User: The target is a MoaD/ThiS family protein from Pyrodictiaceae.

Target sequence: MSSCNTVWCLVLPRVKVVLFAVFREVAGWREKEVYVEDNVTVGELVDRILRDNPKLREVVEELRQKGFDYIVLVNGRHVDYLENRWNYILREGDRIAILPPAGGG

Starting nanobody, numbered sequentially: QVQLVESGGGLVQPGGRLRLSCAASGFTVPILYMQWYRQSPGTERELVAAIVIAFPITDYGDSVKGRFTISRDNAKTTVYLEMNSLKPEDTATYYCSADTSAGDYWGRGTQVTVSS

Here is the predicted structure of the unmutated complex.
Amino acid sequence: MSSCNTVWCLVLPRVKVVLFAVFREVAGWREKEVYVEDNVTVGELVDRILRDNPKLREVVEELRQKGFDYIVLVNGRHVDYLENRWNYILREGDRIAILPPAGGG
Amino acid sequence: QVQLVESGGGLVQPGGRLRLSCAASGFTVPILYMQWYRQSPGTERELVAAIVIAFPITDYGDSVKGRFTISRDNAKTTVYLEMNSLKPEDTATYYCSADTSAGDYWGRGTQVTVSS
């Protein structure tokens, strides 16, 4: 997922993706501003993040094999509490956090 | 009026400790994450610690793990940074930041100087 450096990006939704703890460590970055096409869902964005960050994807898969799933917040709300859940369409200014499971320590 | 006010900085000897506070006021939308960044002259700003408001998840920069602890008073919009075992390399201006869906906000910073 690359940043957009052109004038037309001023009309695309811009969102901010934030990684915490082990996810930040293995991905090598904490936050990125991402310009997305119209009608891209939070599910599609997370898939792109994992595809573009193989070490992060590996840690996520290891957690899933142990019965733990990662947490996604859209503007502070867990994706499972959104009306459209993973099909929530991203909007300008959205803040997306991808977090490891709590209490796993 | 939205404000983030840092306090608790100062001069301390190596091995010493300090507690920074960041008081948030005037926010009309929920604060999603709060964090501490630091910057020394000639360097880029780096993450020190972060906390998620809705979940008990924290994060720390590699150079401060095990020495610094971030916490929050849930009854008040104040975030703390407990700094132990301070080193000269920790000398920097420390900035508090709050992320919201309406924008990112920054304090003016507080100076921490670790010197013998």
């Amino acid at each position: 997922m690359s940043s957009c450096n052109t004038v037309w990006c001023l009309v695309l939704p811009r969102v901010k993706v934030v990684l915490f703890a082990v996810f930040r460590e293995v991905a090598g970055w904490r936050e990125k501003e991402v310009y997305v096409e119209d009608n891209v869902t939070v599910g599609e964005l997370v898939d792109r993040i994992l595809r573009d960050n193989p070490k992060l994807r590996e840690v996520v898969e290891e957690l899933r094999q142990k019965g733990f799933d990662y947490i996604v917040l859209v503007n502070g709300r867990h994706v499972d509490y959104l009306e459209n859940r993973w099909n929530y369409i991203l909007r300008e200014g959205d803040r997306i956090a991808i977090l490891p499971p709590a209490g796993g320590g | 009026q939205v404000q983030l006010v840092e306090s608790g900085g100062g001069l301390v000897q190596p091995g010493g400790r300090l507690r920074l506070s960041c008081a948030a006021s005037g926010f009309t939308v929920p604060i999603l994450y709060m964090q501490w960044y630091r910057q020394s002259p000639g360097t880029e700003r780096e993450l020190v610690a972060a906390i998620v408001i809705a979940f008990p998840i924290t994060d720390y920069g590699d150079s401060v793990k095990g020495r610094f602890t971030i916490s929050r008073d849930n009854a008040k919009t104040t975030v703390y940074l407990e700094m132990n075992s301070l080193k000269p390399e920790d000398t920097a201006t420390y900035y508090c930041s709050a992320d919201t869906s309406a924008g990112d906000y920054w304090g003016r910073g507080t100076q921490v100087t670790v010197s013998s």

Reply: All structures and effects here come from computed predictions, not measurements.

User: In the binder's CDR3, Gly103 grazes the target's Arg95, and Asp104 forms salt bridges with its Lys16 and Arg95. What does the first trial, Gly103→Glu/Asp104→Gln, predict for target engagement?

Reply: Probably much weaker engagement, with no reliable pose. Neutralizing Asp104 may sacrifice important charge pairing, but the substitutions cannot be judged separately. The start remains the working design.

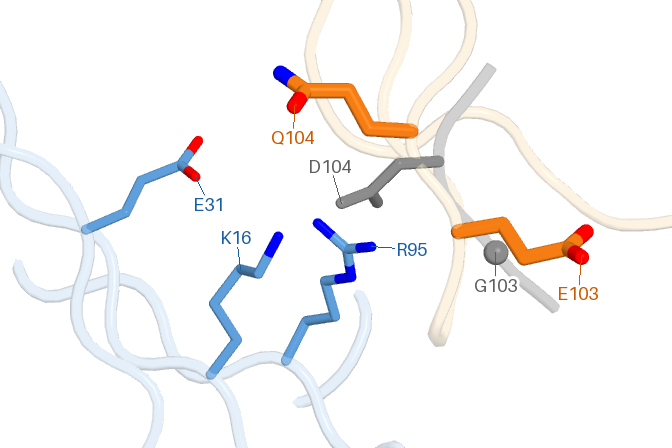
Gly103→Glu/Asp104→Gln near the target's Lys16, Glu31 and Arg95, with old side chains gray, new ones orange and target residues blue. Here and below, any dashes link polar atoms that lie close in one sampled model; a bond that most other predictions lack is treated as absent in the text.

User: Phe55, in the binder's CDR2, rests against the target's Ile71 and Leu73. Is predicted binding diminished by Phe55→Glu?

Reply: Yes, diminished, so the substitution is dropped. Glutamate makes no lasting contact, probably because a charge is poorly suited to this hydrophobic patch.

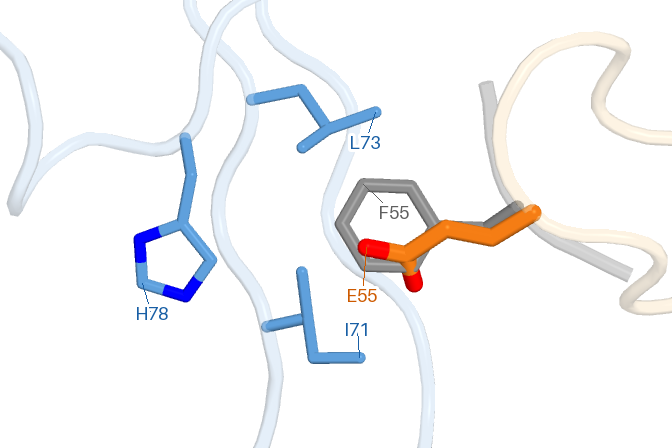
Phe55→Glu beside the target's Ile71, Leu73 and His78.

User: The binder's CDR2 residue Ile51 only brushes the target's Phe20. Is Ile51→Leu a predicted upgrade over the working design?

Reply: No, it's a sideways move, and Ile51 stays. Leucine loses that faint contact, which apparently contributes little.

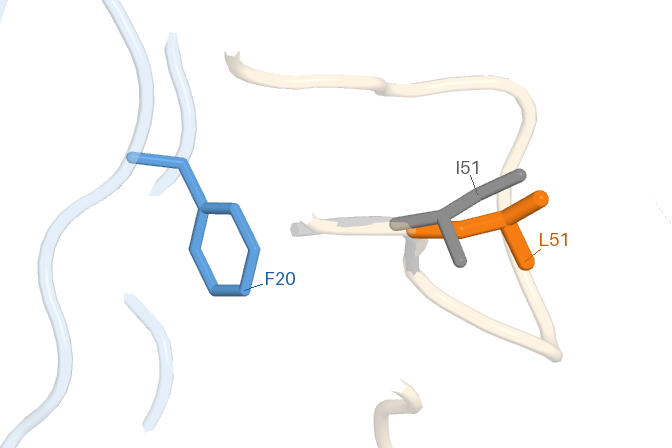
Ile51→Leu near the target's Phe20.

User: The binder's Asp59, in CDR2, packs against the target's Phe20, Ala21 and Arg24, hydrogen-bonds to the Ala21 backbone and pairs with Arg24's charge, though it lies near the target's acidic Glu25. How would you tag the prediction for Asp59→Ser: better, worse or tie?

Reply: Worse by far, so Asp59 stays. No dependable pose emerges. Serine is shorter and neutral, and likely cannot replace a carboxylate that engages both a backbone and an arginine.

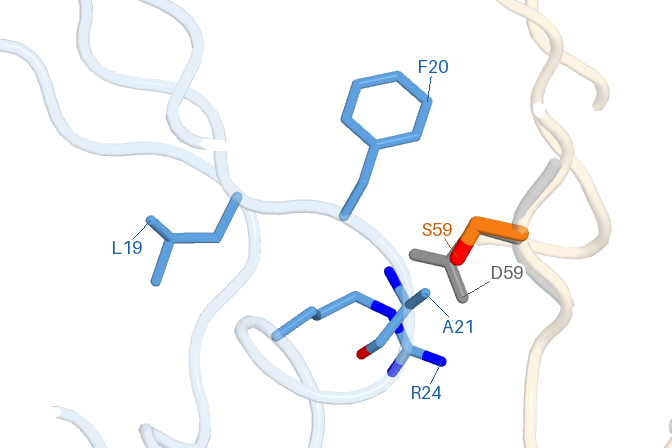
Asp59→Ser, overlaid on the earlier pose, with the target's Leu19, Phe20, Ala21 and Arg24.

User: The binder's Gly103 lies just within reach of the target's Arg95. Weaker or stronger in the prediction: Gly103→Ala?

Reply: Neither, and glycine is retained. Alanine skims Arg95 too, suggesting room for a methyl but nothing to gain. Elsewhere, the binder's Phe55 picks up the target's His78, while the binder's Ala50 loses the target's Phe20.

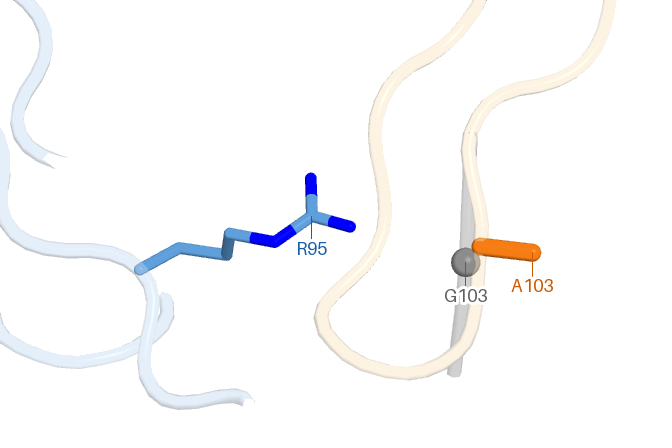
Gly103→Ala near the target's Arg95.

User: Ser101, in the binder's CDR3, lightly touches the target's Asn75, Gly93 and Arg95. Should Ser101→Ala be considered a predicted downgrade?

Reply: No, essentially a lateral move, and it is not adopted. The same light contacts persist, so the hydroxyl seems dispensable. The binder's Gln35 also gains packing against the target's Arg30.

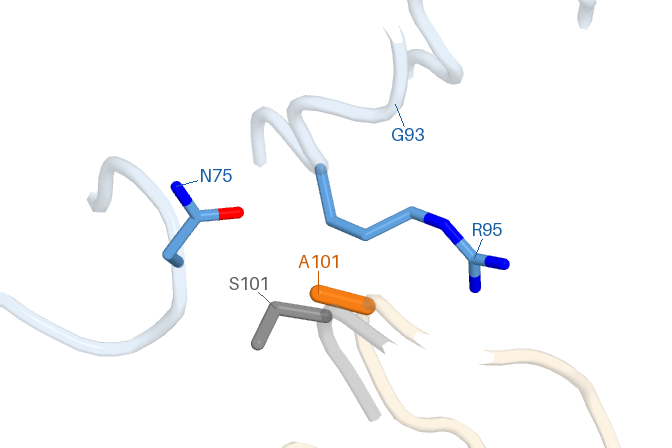
Ser101→Ala with the target's Asn75, Gly93 and Arg95.

User: Tyr33, in the binder's CDR1, lies against the target's Phe20 and Ala97. Predict the consequence of Tyr33→Leu for engagement.

Reply: Probably no change, so tyrosine stays. Leucine keeps Phe20, while the binder's neighboring Leu32 trades the target's Asn75 for its Leu73 and Ala97, perhaps compensating for the missing ring. The binder's Leu47 and Asp59 lose packing against the target's Arg24.

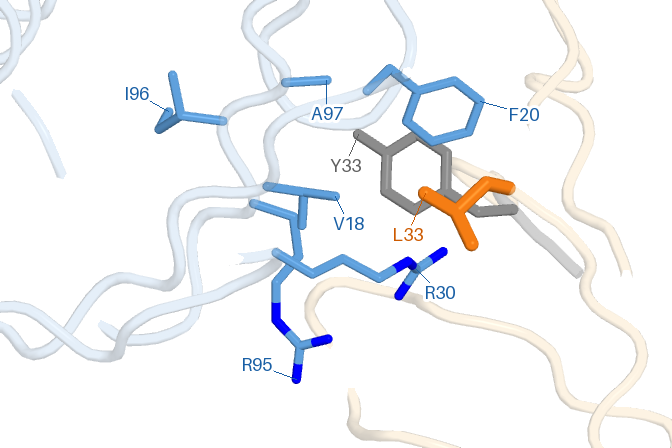
Tyr33→Leu among the target's Val18, Phe20, Arg30, Arg95 and Ala97.

User: The backbone of the binder's CDR3 residue Thr100 hydrogen-bonds to the target's Arg95. Does Thr100→Ile diminish predicted binding?

Reply: Yes, it does, and Thr100 is kept. Isoleucine only grazes Arg95, and the binder's Leu47 slips off the target's Arg30. Since the lost bond involves the backbone, the bulkier side chain may act by shifting the loop.

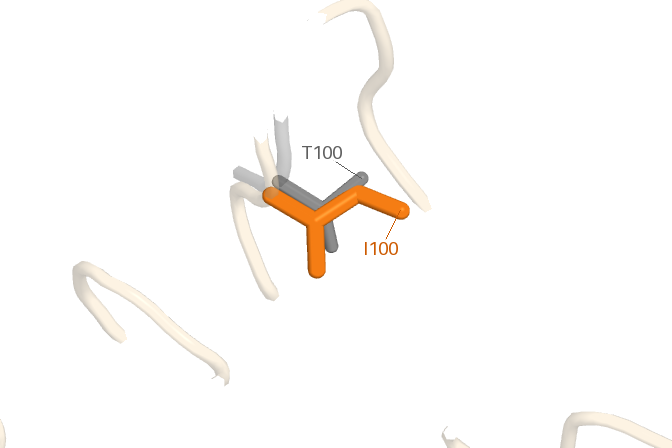
Thr100→Ile, with no target residue close enough to be drawn.

User: The binder's Val52, in CDR2, contacts the target's Phe20 and Leu99. Its Asp99, in CDR3, pairs with the target's Lys16 near the like-charged Glu31. Is Val52→Leu/Asp99→Gln a predicted upgrade?

Reply: No, it's a large downgrade with no trustworthy pose, so neither substitution is kept. Crowding at Phe20, loss of the salt bridge, or both could be responsible.

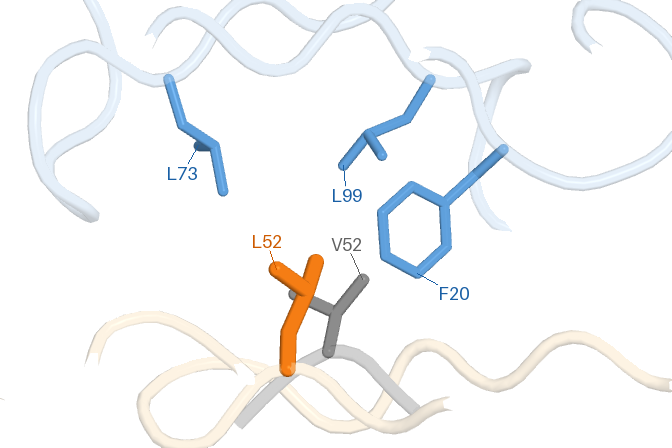
Val52→Leu with the target's Phe20, Leu73 and Leu99.

User: Tag the prediction for Tyr33→Glu, replacing the binder's ring against the target's Phe20 and Ala97: better, worse or tie?

Reply: Tie, leaving the working design unchanged. Glutamate packs against the target's Phe20 and Arg95 and forms salt bridges with its Arg30 and Arg95. The binder's Asp99 also gains Arg95 packing, but its Leu32 and Asp104 lose Arg95, and its Gln35 loses the hydrogen bond to Arg30. The new charge seems to displace existing partners.

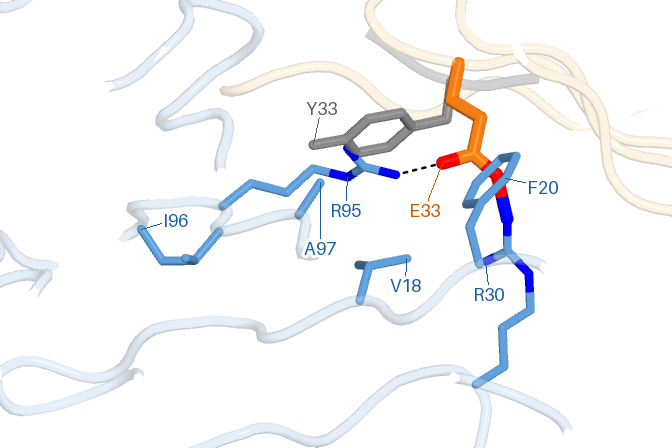
Tyr33→Glu among the target's Val18, Phe20, Arg30, Arg95 and Ala97.

User: Is the binder predicted to be weaker or stronger with Phe55→Val, replacing the ring that meets the target's Ile71 and Leu73?

Reply: Stronger, and this becomes the working design. Valine only brushes Leu73, so added contact does not explain the gain. A compact nonpolar residue may let the loop settle more comfortably.

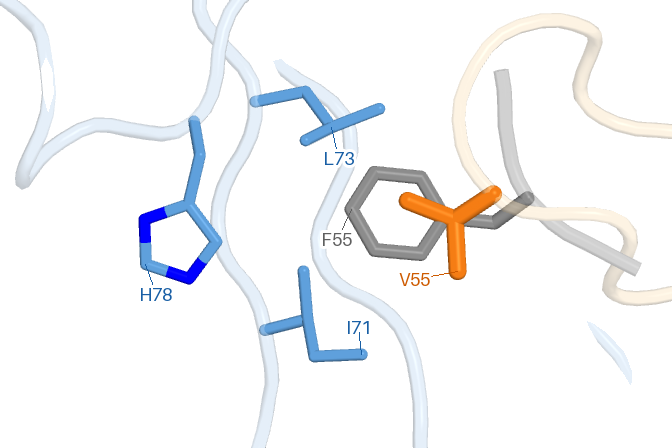
Phe55→Val beside the target's Ile71, Leu73 and His78.

User: The binder's Val55 now sits at the edge of the target's Leu73. Should Val55→Thr count as a predicted downgrade?

Reply: Yes, a downgrade, so valine stays. Threonine holds no stable contact, and the binder's Tyr33 shifts from the target's Val18 to its Ala97. Threonine and valine are similar in shape, so polarity is the likely problem, as with glutamate here.

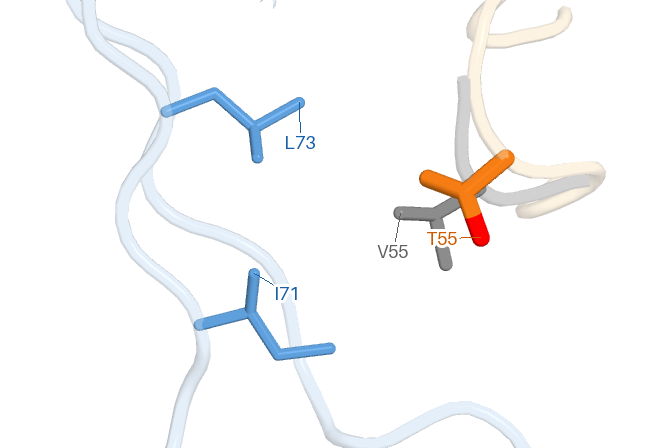
Val55→Thr near the target's Ile71 and Leu73.

User: What is the expected effect on engagement of Ile51→Trp, where the binder's isoleucine skims the target's Phe20?

Reply: Probably weaker engagement, so it is set aside. Tryptophan finds no lasting partner. The binder's Pro56 gains the target's Ala102, but its Ala50, Asp59 and Asp99 lose contacts with the target's Phe20, Ala21 and Lys16, respectively. Since leucine is tolerated, the larger ring may disturb CDR2's seating.

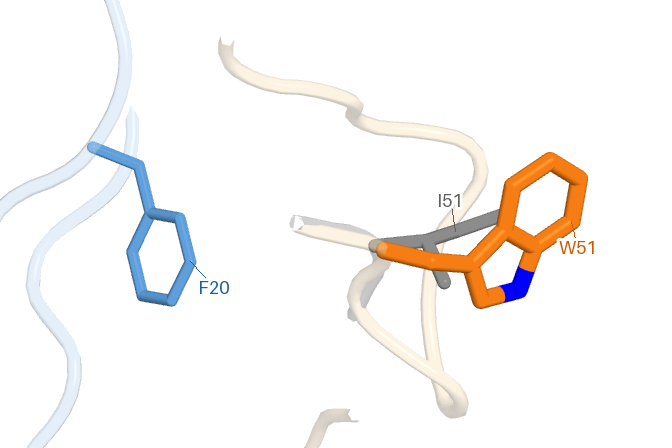
Ile51→Trp near the target's Phe20.

User: The binder's Asp59 engages the target's Phe20, Ala21 and Arg24, and its Thr100 backbone bonds to the target's Arg95. Is modelled binding diminished by Asp59→Glu/Thr100→Glu?

Reply: Yes, greatly, with no convincing pose, and both are discarded. Glutamate preserves the charge at 59 but may be too long for the site. Position 100 is also sensitive, so either substitution could be responsible.

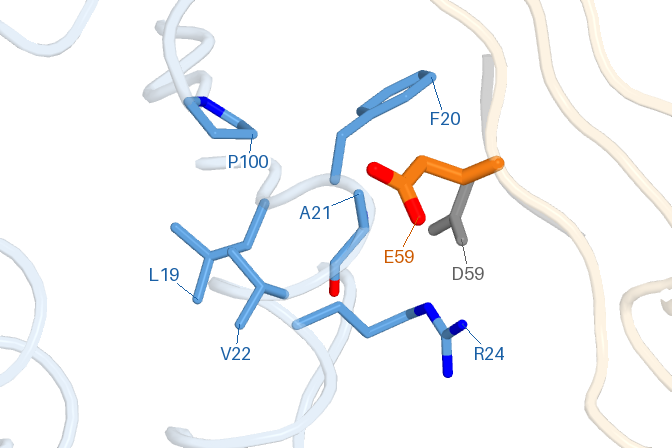
Asp59→Glu, overlaid on the earlier pose, with the target's Phe20, Ala21, Arg24 and neighbors.

User: In the binder's CDR2, Ile53 has no regular target contact, while Ile57 lies against the target's Phe20, Leu99 and Ala102. Is Ile53→Thr/Ile57→Val a predicted upgrade?

Reply: Yes, it's an upgrade, and both enter the working design. Thr53 makes no steady contact either, and Val57 keeps Leu99 and Ala102 but loses Phe20. The contacts offer no clear explanation, and neither substitution can be credited alone.

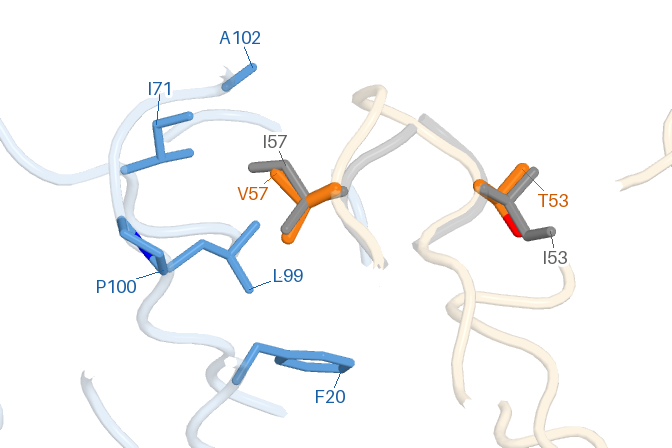
Ile53→Thr/Ile57→Val with the target's Phe20, Ile71, Leu99, Pro100 and Ala102.

User: The binder's Tyr33 now packs against the target's Val18 and Phe20 and hydrogen-bonds to its Glu31. Is Tyr33→Ile predicted to be better, worse or a tie?

Reply: A tie, so it is not carried forward. Isoleucine keeps both packing partners without the hydrogen bond, and the binder's Val57 reaches Phe20. The bond to Glu31 appears expendable.

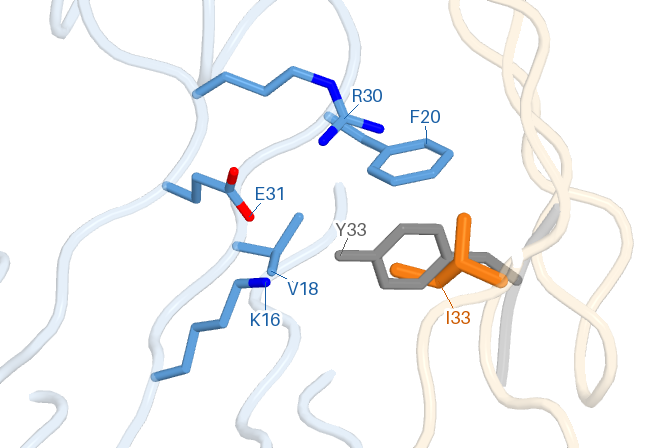
Tyr33→Ile among the target's Lys16, Val18, Phe20, Arg30 and Glu31.

User: The binder's Ala50, in CDR2, sits against the target's Phe20, and its Gly103 grazes the target's Arg95. Weaker or stronger in the prediction: Ala50→Gly/Gly103→Ser?

Reply: Neither, and the working design stands. Gly50 only brushes Phe20, though the binder's Val57 reaches it, perhaps compensating. Ser103 still skims Arg95. The binder's Tyr33 loses its bond to the target's Glu31, and its Asp99 nears that residue while losing salt bridges to the target's Lys16 and Arg95. The contacts leave unclear why these losses are tolerated.

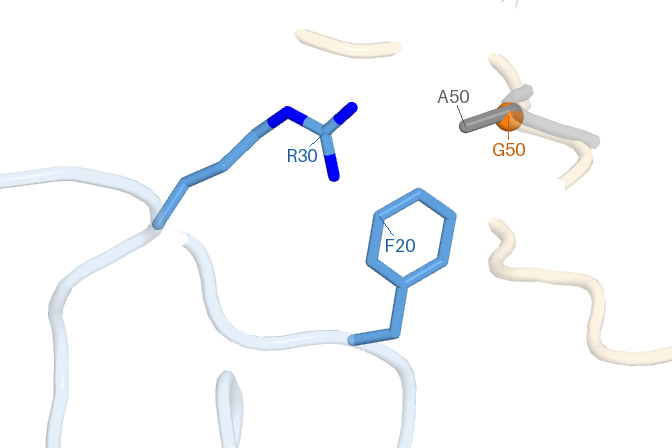
Ala50→Gly with the target's Phe20 and Arg30.

User: Should Tyr33→Trp be considered a predicted downgrade, given the binder's tyrosine packing against the target's Val18 and Phe20 and bonding to its Glu31?

Reply: No, an upgrade, and it joins the working design. Tryptophan retains Val18 and Phe20 and adds the target's Ala97. The Glu31 bond goes, and the binder's Asp99 nears Glu31 and loses its salt bridge to the target's Arg95. The broad ring probably covers the hydrophobic surface more fully than the other residues tried.

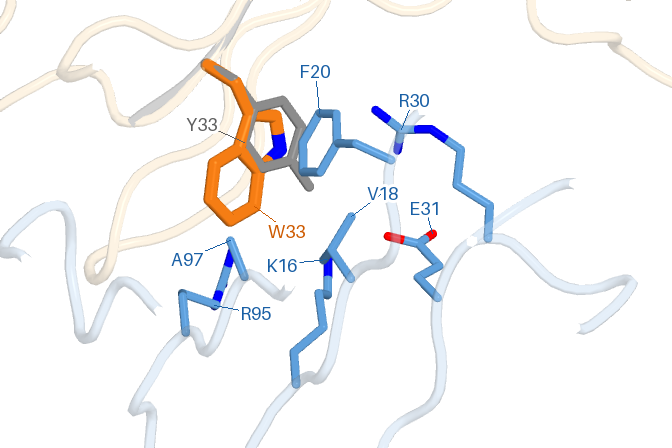
Tyr33→Trp among the target's Val18, Phe20, Glu31, Arg95, Ala97 and neighbors.

User: Which design comes out best overall?

Reply: The one carrying Tyr33→Trp/Ile53→Thr/Phe55→Val/Ile57→Val. It is predicted to bind far better than the start, with a confidently modelled interface.

Its sequence: QVQLVESGGGLVQPGGRLRLSCAASGFTVPILWMQWYRQSPGTERELVAAIVTAVPVTDYGDSVKGRFTISRDNAKTTVYLEMNSLKPEDTATYYCSADTSAGDYWGRGTQVTVSS

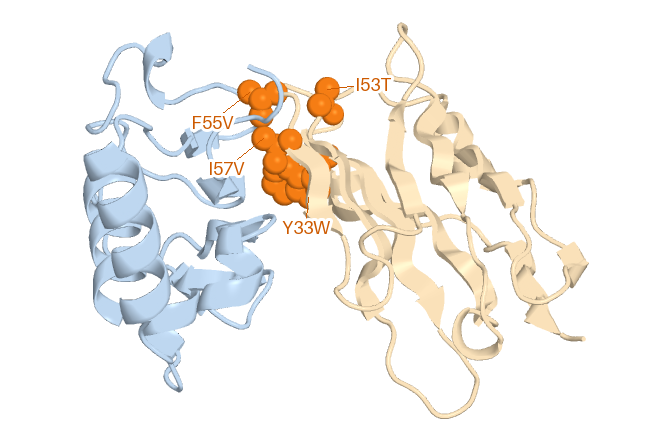
The final complex, with the target pale blue, the binder pale orange and side chains that differ from the start as orange spheres.

User: What does this target want from a binder?

Reply: The predictions favor nonpolar cover over the target's Val18, Phe20, Ala97 and Leu99, supplied by the binder's Trp33, Ala50, Val52 and Val57. Tryptophan does best among the residues tried at binder position 33, and small, nonpolar valine at 55. The binder's Thr53 and Val57 are supported only as a pair.

Around that core, they favor keeping the binder's Asp59 against the target's Ala21 and Arg24, and its Thr100 backbone bonded to the target's Arg95. The binder's Asp99 and Asp104 pair with the target's Lys16, and Asp104 also with Arg95, though both acids are changed only in double substitutions. The binder's Gln35 and Tyr37 bond to the target's Arg30, and its Lys65 pairs with the target's Glu25, all untested by substitution.

On the binder, the predictions argue against shortening and neutralizing Asp59, polar residues at 55, tryptophan at 51 and isoleucine at 100. Small residues at 101 and 103 make little predicted difference, and new salt bridges seem to offer no gain when they displace existing ones.